User: What surface of Pseudovibrio RNA pyrophosphohydrolase does this 91-residue minibinder cover?

Target: MSKENAPTYIEAASVACVHNNQVLLIKRGLPPGEGLWAFPGGKVMPLESPEQAARRELLEETTLYAQDLKSWTVSYPSPEDCDVQYRIHVFTCNLMVGREEAASDAAELGWYSLEASMGLPLAPGMQQHLLNLFR

Starting binder: SIERIMSLLRRGVRAIIEFKESPPGSEEKYRYFNEAEEALGQAKEESNIESLRTIREELKNDPDRDSDDVAVQLTVVEKILEKLEEEARQQ

In silico complex, binder last:
């Protein structure tokens, strides 16, 4: 039996910042996925493009400003039993400025190699993203 | 000009700092983000290798170089300069 309505998507954006063969990951401080590691990111606000949201959330969560973003993929990481579904526009960034510091909704941050990242409790879909990013 | 690039860098970096200190969800925070985007975008657009090398040396010798403002300004300059120098080598 199908649902009476299509799932409601929450539009979100995230950014994979890569430097010296490492990617910046944050430990989520709030649901969904509290305590799990993911790319910095958050919800797209009504007057924002996904790219603007990615840049703003990176700055807010890590104090880094992305000077160059490239669209990479779209992710649907929502748990199968969740009524609310996320659609995440994922960008890559190789040019960011500032001094990284975990802030706002991020509990921790760190730069991880592919190998090291696989030892973290990763948010849904992150393992595949990391394998694809470093391919 | 060097003076204009420096003014844009100072404005943009100050806006980033104010963004970080603003209450979440406030109208003020959103305005600082937009100001940072505008100022740093213009600084990058108007920059060239020669000007950035001069600015880098001025920032390294700034009496306040240990402040967050000058430290972040230096990082911005170095990243833009690195990109421009790499592009110049491609032939």
């Amino acid at each position: 039996m199908s649902k009476e309505n299509a799932p409601t998507y929450i539009e979100a954006a995230s950014v994979a910042c890569v430097h010296n063969n490492q990617v910046l990951l944050i430990k989520r401080g709030l649901p969904p996925g509290e305590g799990l590691w993911a790319f910095p990111g958050g919800k797209v606000m009504p007057l924002e493009s996904p790219e603007q949201a990615a840049r703003r959330e990176l700055l807010e969560e890590t104090t880094l400003y992305a000077q160059d973003l490239k669209s990479w993929t779209v992710s649907y990481p929502s748990p199968e039993d969740c009524d609310v579904q996320y659609r995440i526009h994922v960008f890559t960034c190789n040019l960011m400025v500032g001094r990284e510091e975990a802030a706002s909704d991020a509990a921790e941050l760190g730069w991880y190699s592919l190998e090291a990242s696989m030892g973290l409790p990763l948010a849904p879909g992150m393992q595949q993203h990391l394998l694809n990013l470093f391919r | 000009s060097i003076e204009r690039i420096m003014s844009l860098l100072r404005r943009g970096v100050r806006a980033i700092i104010e963004f970080k200190e603003s209450p979440p969800g406030s109208e003020e925070k959103y305005r600082y983000f937009n100001e940072a985007e505008e100022a740093l975008g213009q600084a990058k657009e108007e920059s060239n290798i020669e000007s950035l090398r001069t600015i880098r040396e001025e920032l390294k010798n700034d009496p306040d170089r240990d402040s967050d403002d000058v430290a972040v300004q230096l990082t911005v300059v170095e990243k833009i300069l690195e990109k421009l120098e790499e592009e110049a080598r491609q032939q």

Model: The site includes a helical stretch of the target, from Gln52 to Glu60, and loop residues such as Met45, Tyr65, Asp68 and Leu95 through Gly98. All structures and outcomes here are computed, and no experiment supports them.

User: What does p.Phe33Trp do in the binder's second helix?

Model: The mutant scores below the parent, meaning the best design so far, which here is the starting binder. Tryptophan is a bulkier aromatic than phenylalanine, but neither design has a reliable placement on the target, so contacts cannot explain the drop.

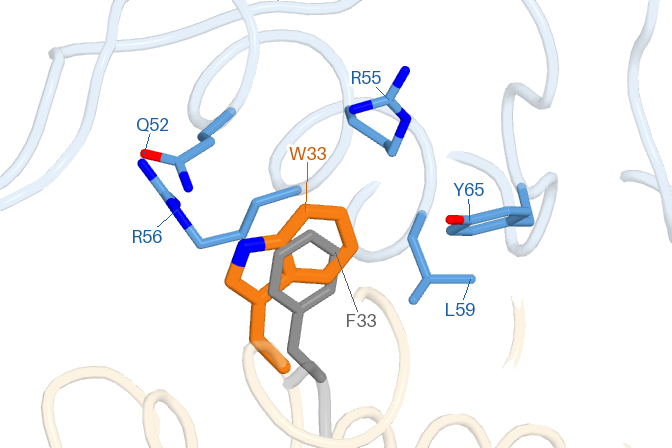
The p.Phe33Trp site, with the old side chain gray, the new one orange, and target Gln52, Arg55 and Arg56 among the residues in blue. Throughout, dashed lines are the polar contacts of just the one model drawn; some don't hold up in repeat predictions, and the text doesn't count them.

User: And the same swap in the first helix, p.Phe19Trp?

Model: Predicted affinity falls. The binder's position is uncertain with either ring, leaving the cause open. Phe19 stays.

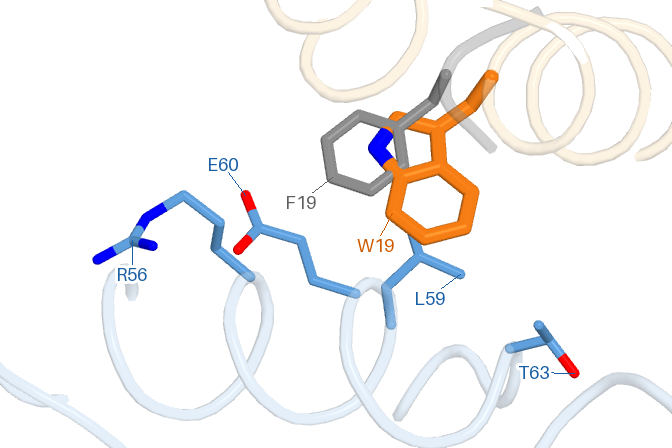
Binder p.Phe19Trp beside target Arg56, Leu59, Glu60 and Thr63.

User: What about p.Val72Leu in the fourth helix?

Model: The predicted effect is positive, and this mutant becomes the parent. The binder now takes a definite position, with Leu72 just brushing target Gly98. Leucine's longer reach may help it meet that loop, though so faint a contact hardly explains the whole gain.

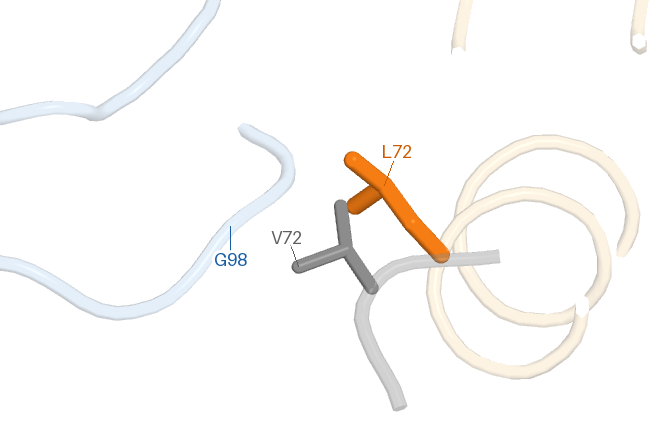
Binder p.Val72Leu with target Gly98.

User: How do p.Glu37Trp and p.Val76Tyr fare together?

Model: This mutant is far less likely to bind, by the model. In the parent, Glu37 on the second helix lies against target Arg55, forms a salt bridge with it and hydrogen-bonds to target Tyr65. Val76 on the fourth helix rests on target Val97. With both replaced by large aromatics, the binder has no dependable placement. Lost charge pairing or crowding could be responsible.

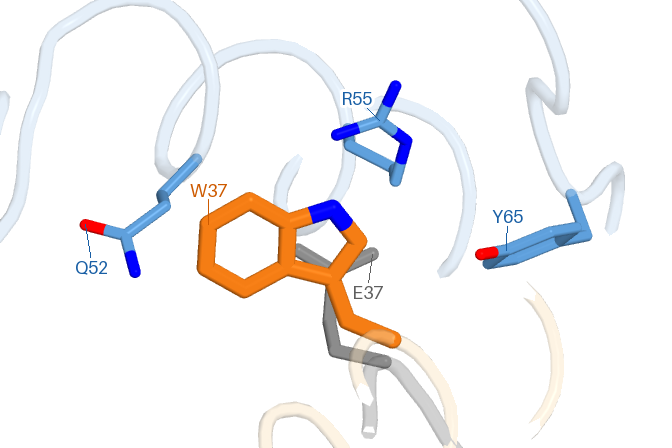
The p.Glu37Trp change among target Gln52, Arg55 and Tyr65.

User: What happens with p.Leu72Gln?

Model: It scores below the parent. Leucine's light touch on target Gly98 gives way to an uncertain binding arrangement. Glutamine is similar in size but polar, which suggests that this position benefits from hydrophobic character as well as reach.

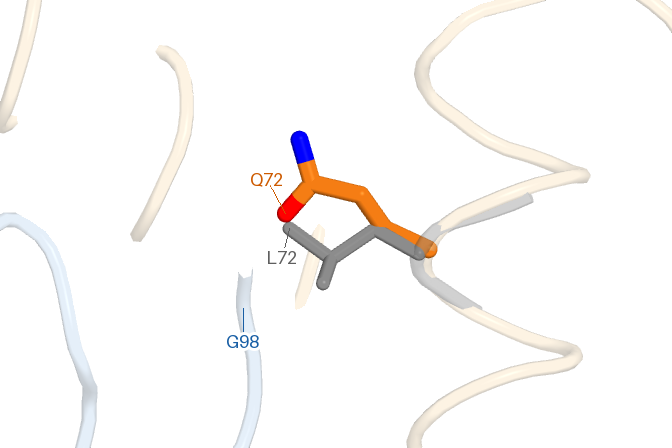
Binder p.Leu72Gln next to target Gly98.

User: And p.Glu37Ser?

Model: Predicted affinity falls sharply. Serine is short and neutral, so it cannot reproduce the salt bridge to target Arg55, and the binder no longer settles convincingly. Since this change adds no bulk, the likely problem is the loss of glutamate's charge and length.

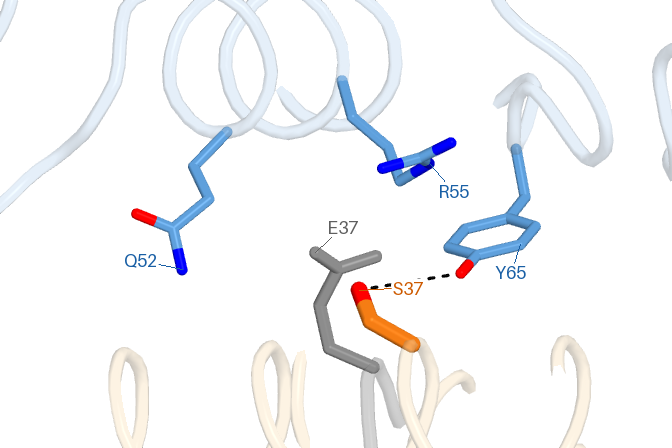
Binder p.Glu37Ser with target Gln52, Arg55 and Tyr65.

User: How does p.Leu72Phe compare?

Model: It scores about level with the parent, which keeps Leu72. Phenylalanine sits more fully against target Gly98. Elsewhere, binder Ile16 gains contact with target Leu59 while binder Lys29 loses contact with target Glu60, and these shifts may cancel out.

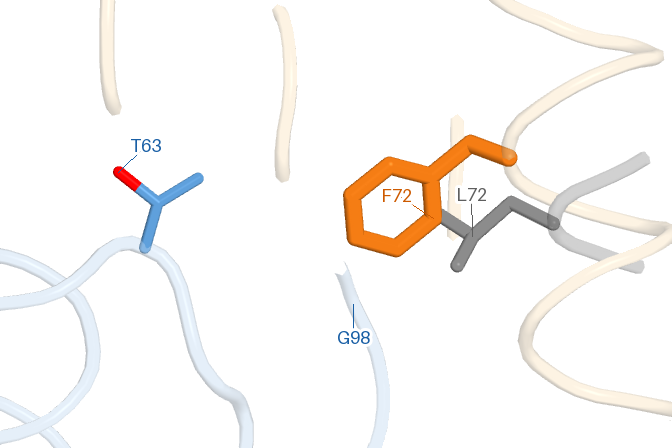
The p.Leu72Phe change near target Thr63 and Gly98.

User: What does p.Ile80Arg do, farther along the fourth helix?

Model: Predicted affinity rises, and Arg80 is carried forward. Isoleucine only grazes target Gln67, whereas arginine forms a salt bridge with target Asp68. A long, positively charged side chain seems to suit this acidic spot in the loop.

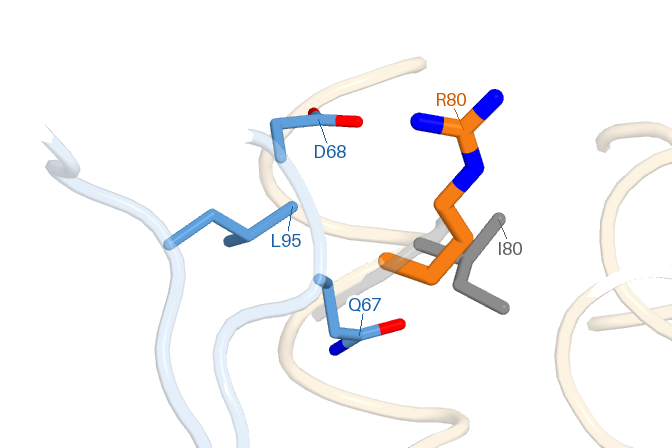
Binder p.Ile80Arg with target Gln67, Asp68 and Leu95.

User: What about p.Phe19Met with p.Lys79Asp?

Model: The predicted effect is strongly negative. In the parent, Phe19 nestles against target Arg56, Leu59 and Glu60, and Lys79 on the fourth helix leans on target Val97. The mutant cannot be placed reliably. Methionine lacks the flat ring, and aspartate shortens the side chain and reverses its charge, so either could contribute.

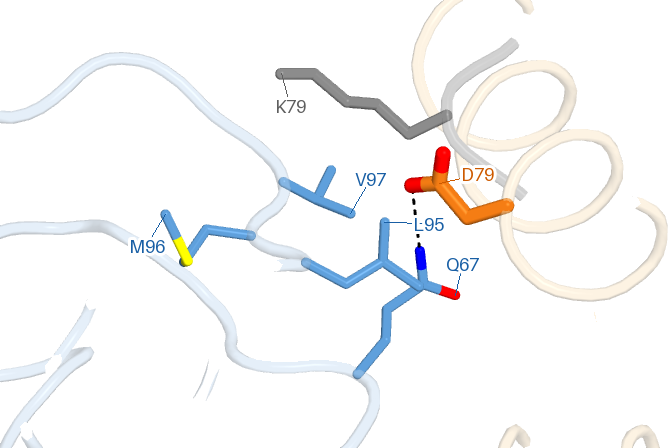
The p.Lys79Asp change beside target Gln67, Leu95, Met96 and Val97.

User: And p.Leu40Trp in the second helix?

Model: By the model, the mutant is less likely to bind. Both side chains lie against target Tyr65. Binder Ile16 picks up target Leu59, but the salt bridge from binder Arg80 to target Asp68 disappears. The larger side chain may nudge the binder enough to cost it that pairing.

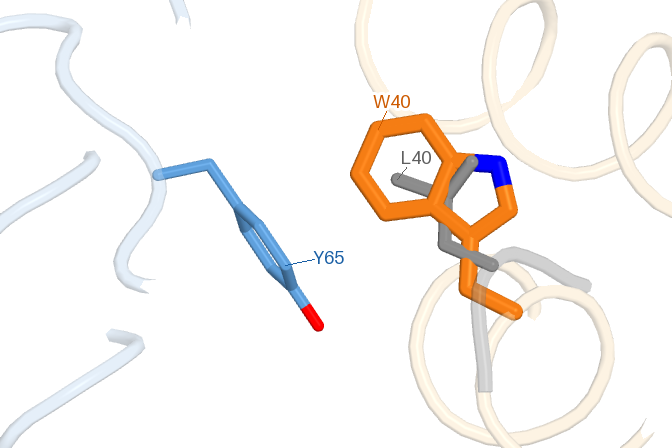
Binder p.Leu40Trp with target Tyr65.

User: What is the result of p.Phe19Gly?

Model: It scores far below the parent. Glycine removes the ring that covers target Arg56, Leu59 and Glu60, and no clear bound arrangement remains. Lost packing is a plausible cause, and glycine's flexibility may also weaken the binder's first helix.

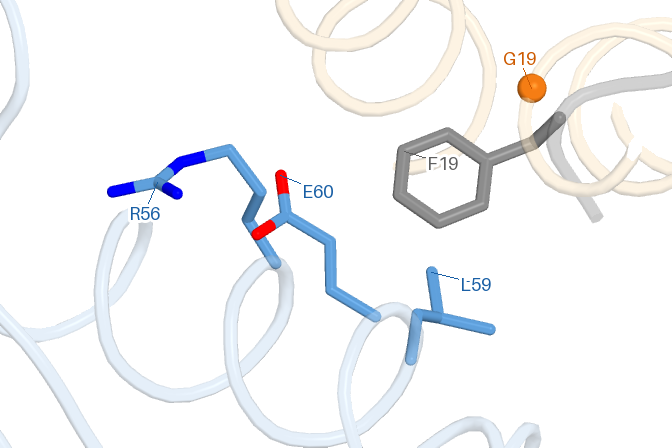
Binder p.Phe19Gly alongside target Arg56, Leu59 and Glu60.

User: How about p.Phe33Leu plus p.Lys79Gln?

Model: Predicted affinity falls. Leu33 still meets target Arg55 and Arg56, as phenylalanine does. Gln79 trades lysine's contact with target Val97 for a hydrogen bond to the backbone of target Met96, and binder Lys29 leaves target Glu60. The new bond apparently does not repay the losses, but neither change can be blamed individually.

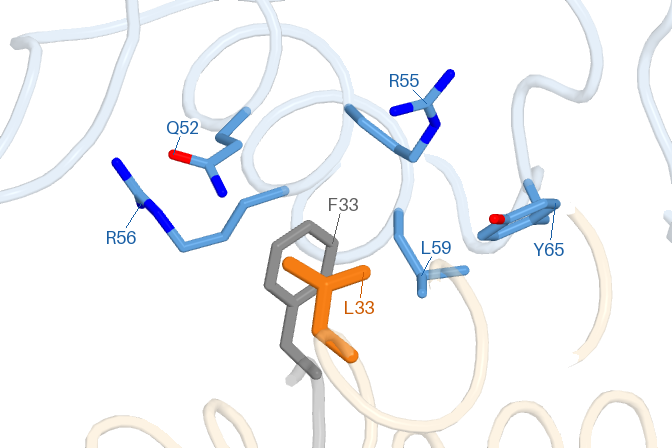
The p.Phe33Leu change among target Gln52, Arg55, Arg56, Leu59 and Tyr65.

User: What do p.Lys29Met and p.Lys83Ser do together?

Model: The mutant is more likely to bind, by the model, and both changes enter the parent. Met29 on the second helix keeps the contact with target Glu60. Ser83 on the fourth still touches target Leu95, but the salt bridges from binder positions 80 and 83 to target Asp68 are both lost. The contacts do not account for this gain.

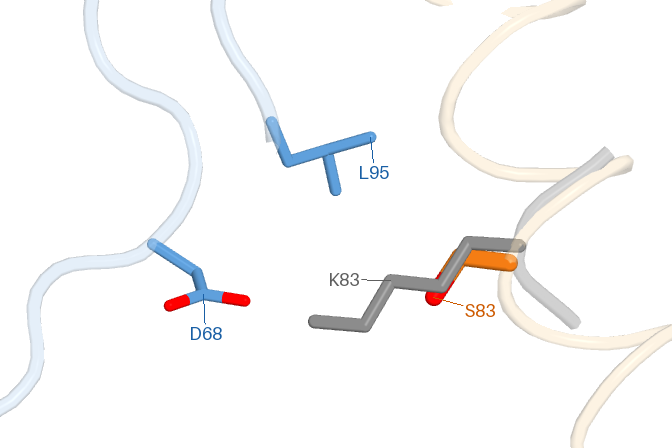
The p.Lys83Ser change with target Asp68 and Leu95.

User: And reversing one of them, p.Ser83Lys?

Model: The predicted effect is roughly neutral, so Ser83 stays. Lysine also touches target Leu95, without regaining its salt bridge, while binder Lys79 loses its own contact with Leu95. Because either residue serves at position 83, Met29 probably supplies the preceding gain.

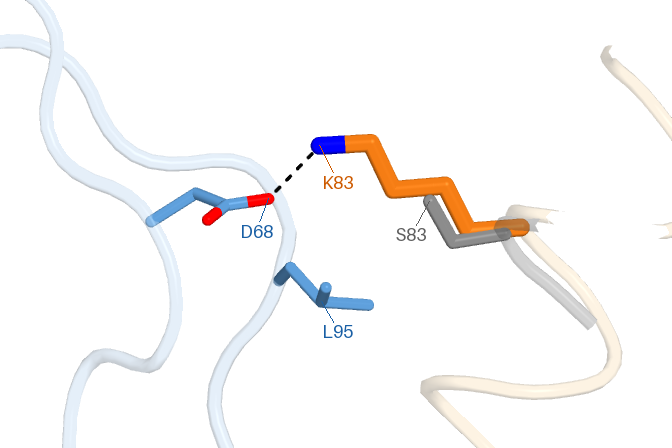
Binder p.Ser83Lys near target Asp68 and Leu95.

User: What happens with p.Tyr30Arg in the second helix?

Model: The mutant scores below the parent. Tyrosine rests against target Met45 and Arg56, whereas arginine finds no lasting partner, and binder Phe19 also loses contact with Arg56. A ring probably suits this surface better than a positive charge placed near another arginine.

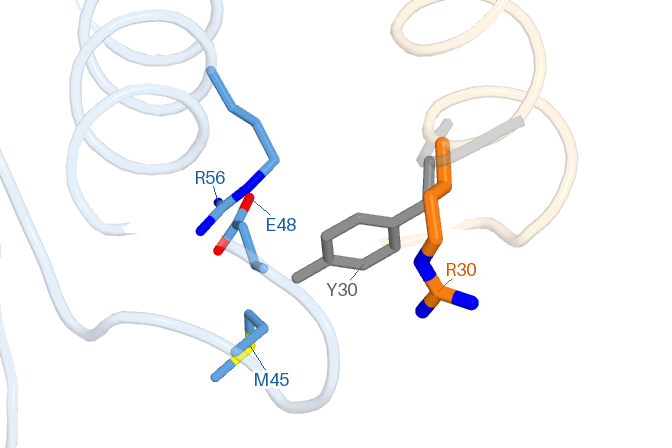
Binder p.Tyr30Arg with target Met45, Glu48 and Arg56.

User: And p.Tyr30Ile combined with p.Phe33Leu?

Model: Predicted affinity falls steeply. Ile30 only skims target Met45 and misses Arg56, while Leu33 keeps target Arg55 and Arg56 but loses Gln52, which Phe33 reaches in this parent. Binder Glu37 also loses a hydrogen bond to Gln52, and binder Lys79 parts from target Leu95. The smaller side chains appear unable to fill the space of the two rings, though their separate effects are unknown.

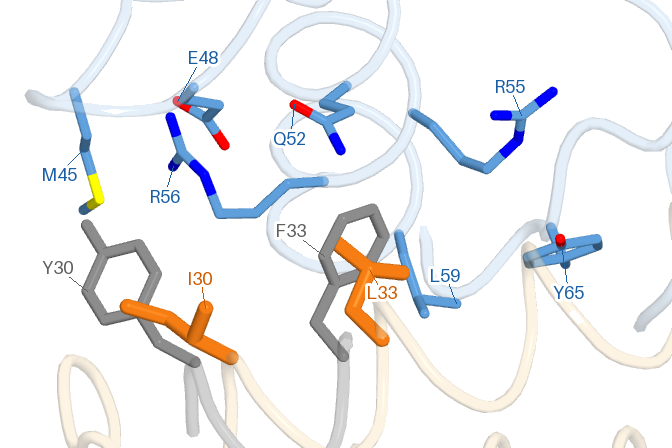
Binder p.Tyr30Ile and p.Phe33Leu with target residues including Met45, Gln52, Arg55 and Arg56.

User: What does p.Thr75Asp do in the fourth helix?

Model: Predicted affinity rises greatly, making this mutant the parent. Aspartate keeps threonine's contact with target Val97 and adds a hydrogen bond to the backbone of target Gly98. A carboxylate is a good acceptor for a backbone NH, so it may anchor the helix to this loop.

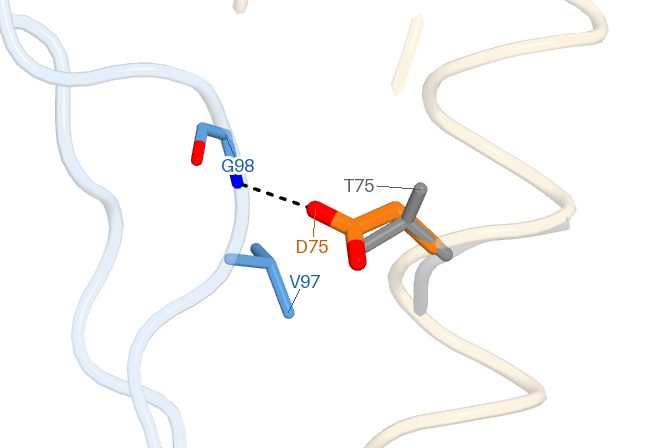
Binder p.Thr75Asp beside target Val97 and Gly98.

User: How do p.Glu37Ala and p.Lys79Gln fare?

Model: Their predicted effect is strongly negative. Glu37's salt bridge to target Arg55 and hydrogen bond to target Gln52 give way to alanine's faint contact with target Tyr65. In this parent, Lys79 lies across target Leu95 and Val97 and hydrogen-bonds to the Met96 backbone, while glutamine merely brushes target Gln67, Leu95 and Met96. The drop agrees with p.Glu37Ser, although both changes may contribute.

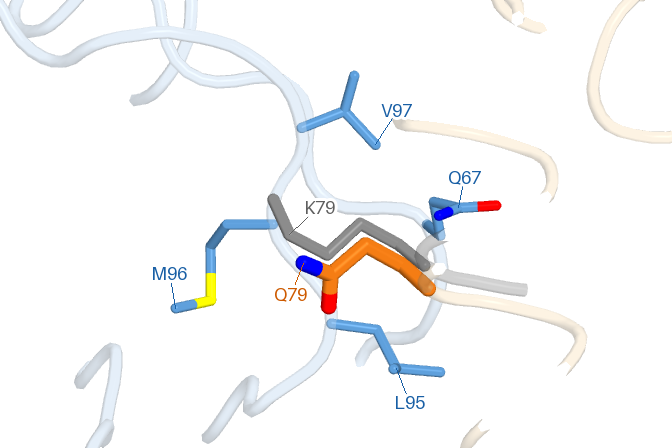
The p.Lys79Gln change with target Gln67, Leu95, Met96 and Val97.

User: Which design comes out best overall?

Model: The one carrying p.Lys29Met, p.Val72Leu, p.Thr75Asp, p.Ile80Arg and p.Lys83Ser. It scores far above the starting binder, and its interface is predicted with confidence.

Final binder: SIERIMSLLRRGVRAIIEFKESPPGSEEMYRYFNEAEEALGQAKEESNIESLRTIREELKNDPDRDSDDVALQLDVVEKRLESLEEEARQQ

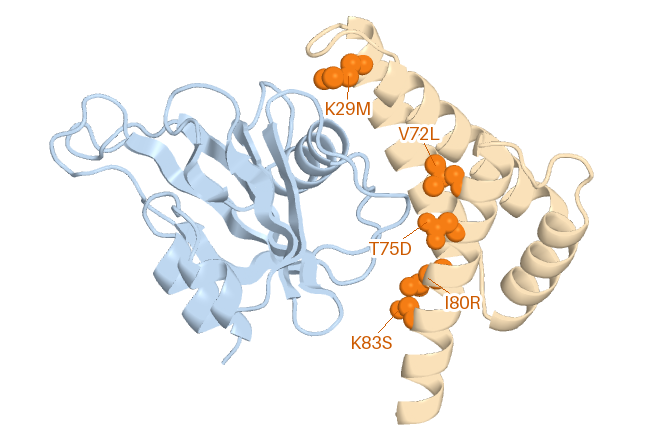
The whole final complex, with the target pale blue, the binder pale orange and side chains that differ from the start as orange spheres.

User: What does this target want from a binder?

Model: Along the target's helix, the predictions favor aromatic packing from binder Phe19, Tyr30 and Phe33, all of which meet target Arg56, and a long acidic side chain, Glu37, paired with target Arg55. Methionine appears preferable to lysine at binder position 29.

Along the target's loops, they favor leucine or phenylalanine at binder position 72, aspartate at 75 for the backbone of target Gly98, and arginine at 80, whose salt bridge to target Asp68 is present again in the final model. Binder Val76 and Lys79 cover target Val97, though neither is changed alone. Position 83 accepts serine or lysine.

The predictions argue against removing the binder's acid at 37, stripping the rings from 19 or 30, and putting glutamine at 72. They also discourage simply adding bulk, since tryptophan scores below the parent at 19, 33 and 40.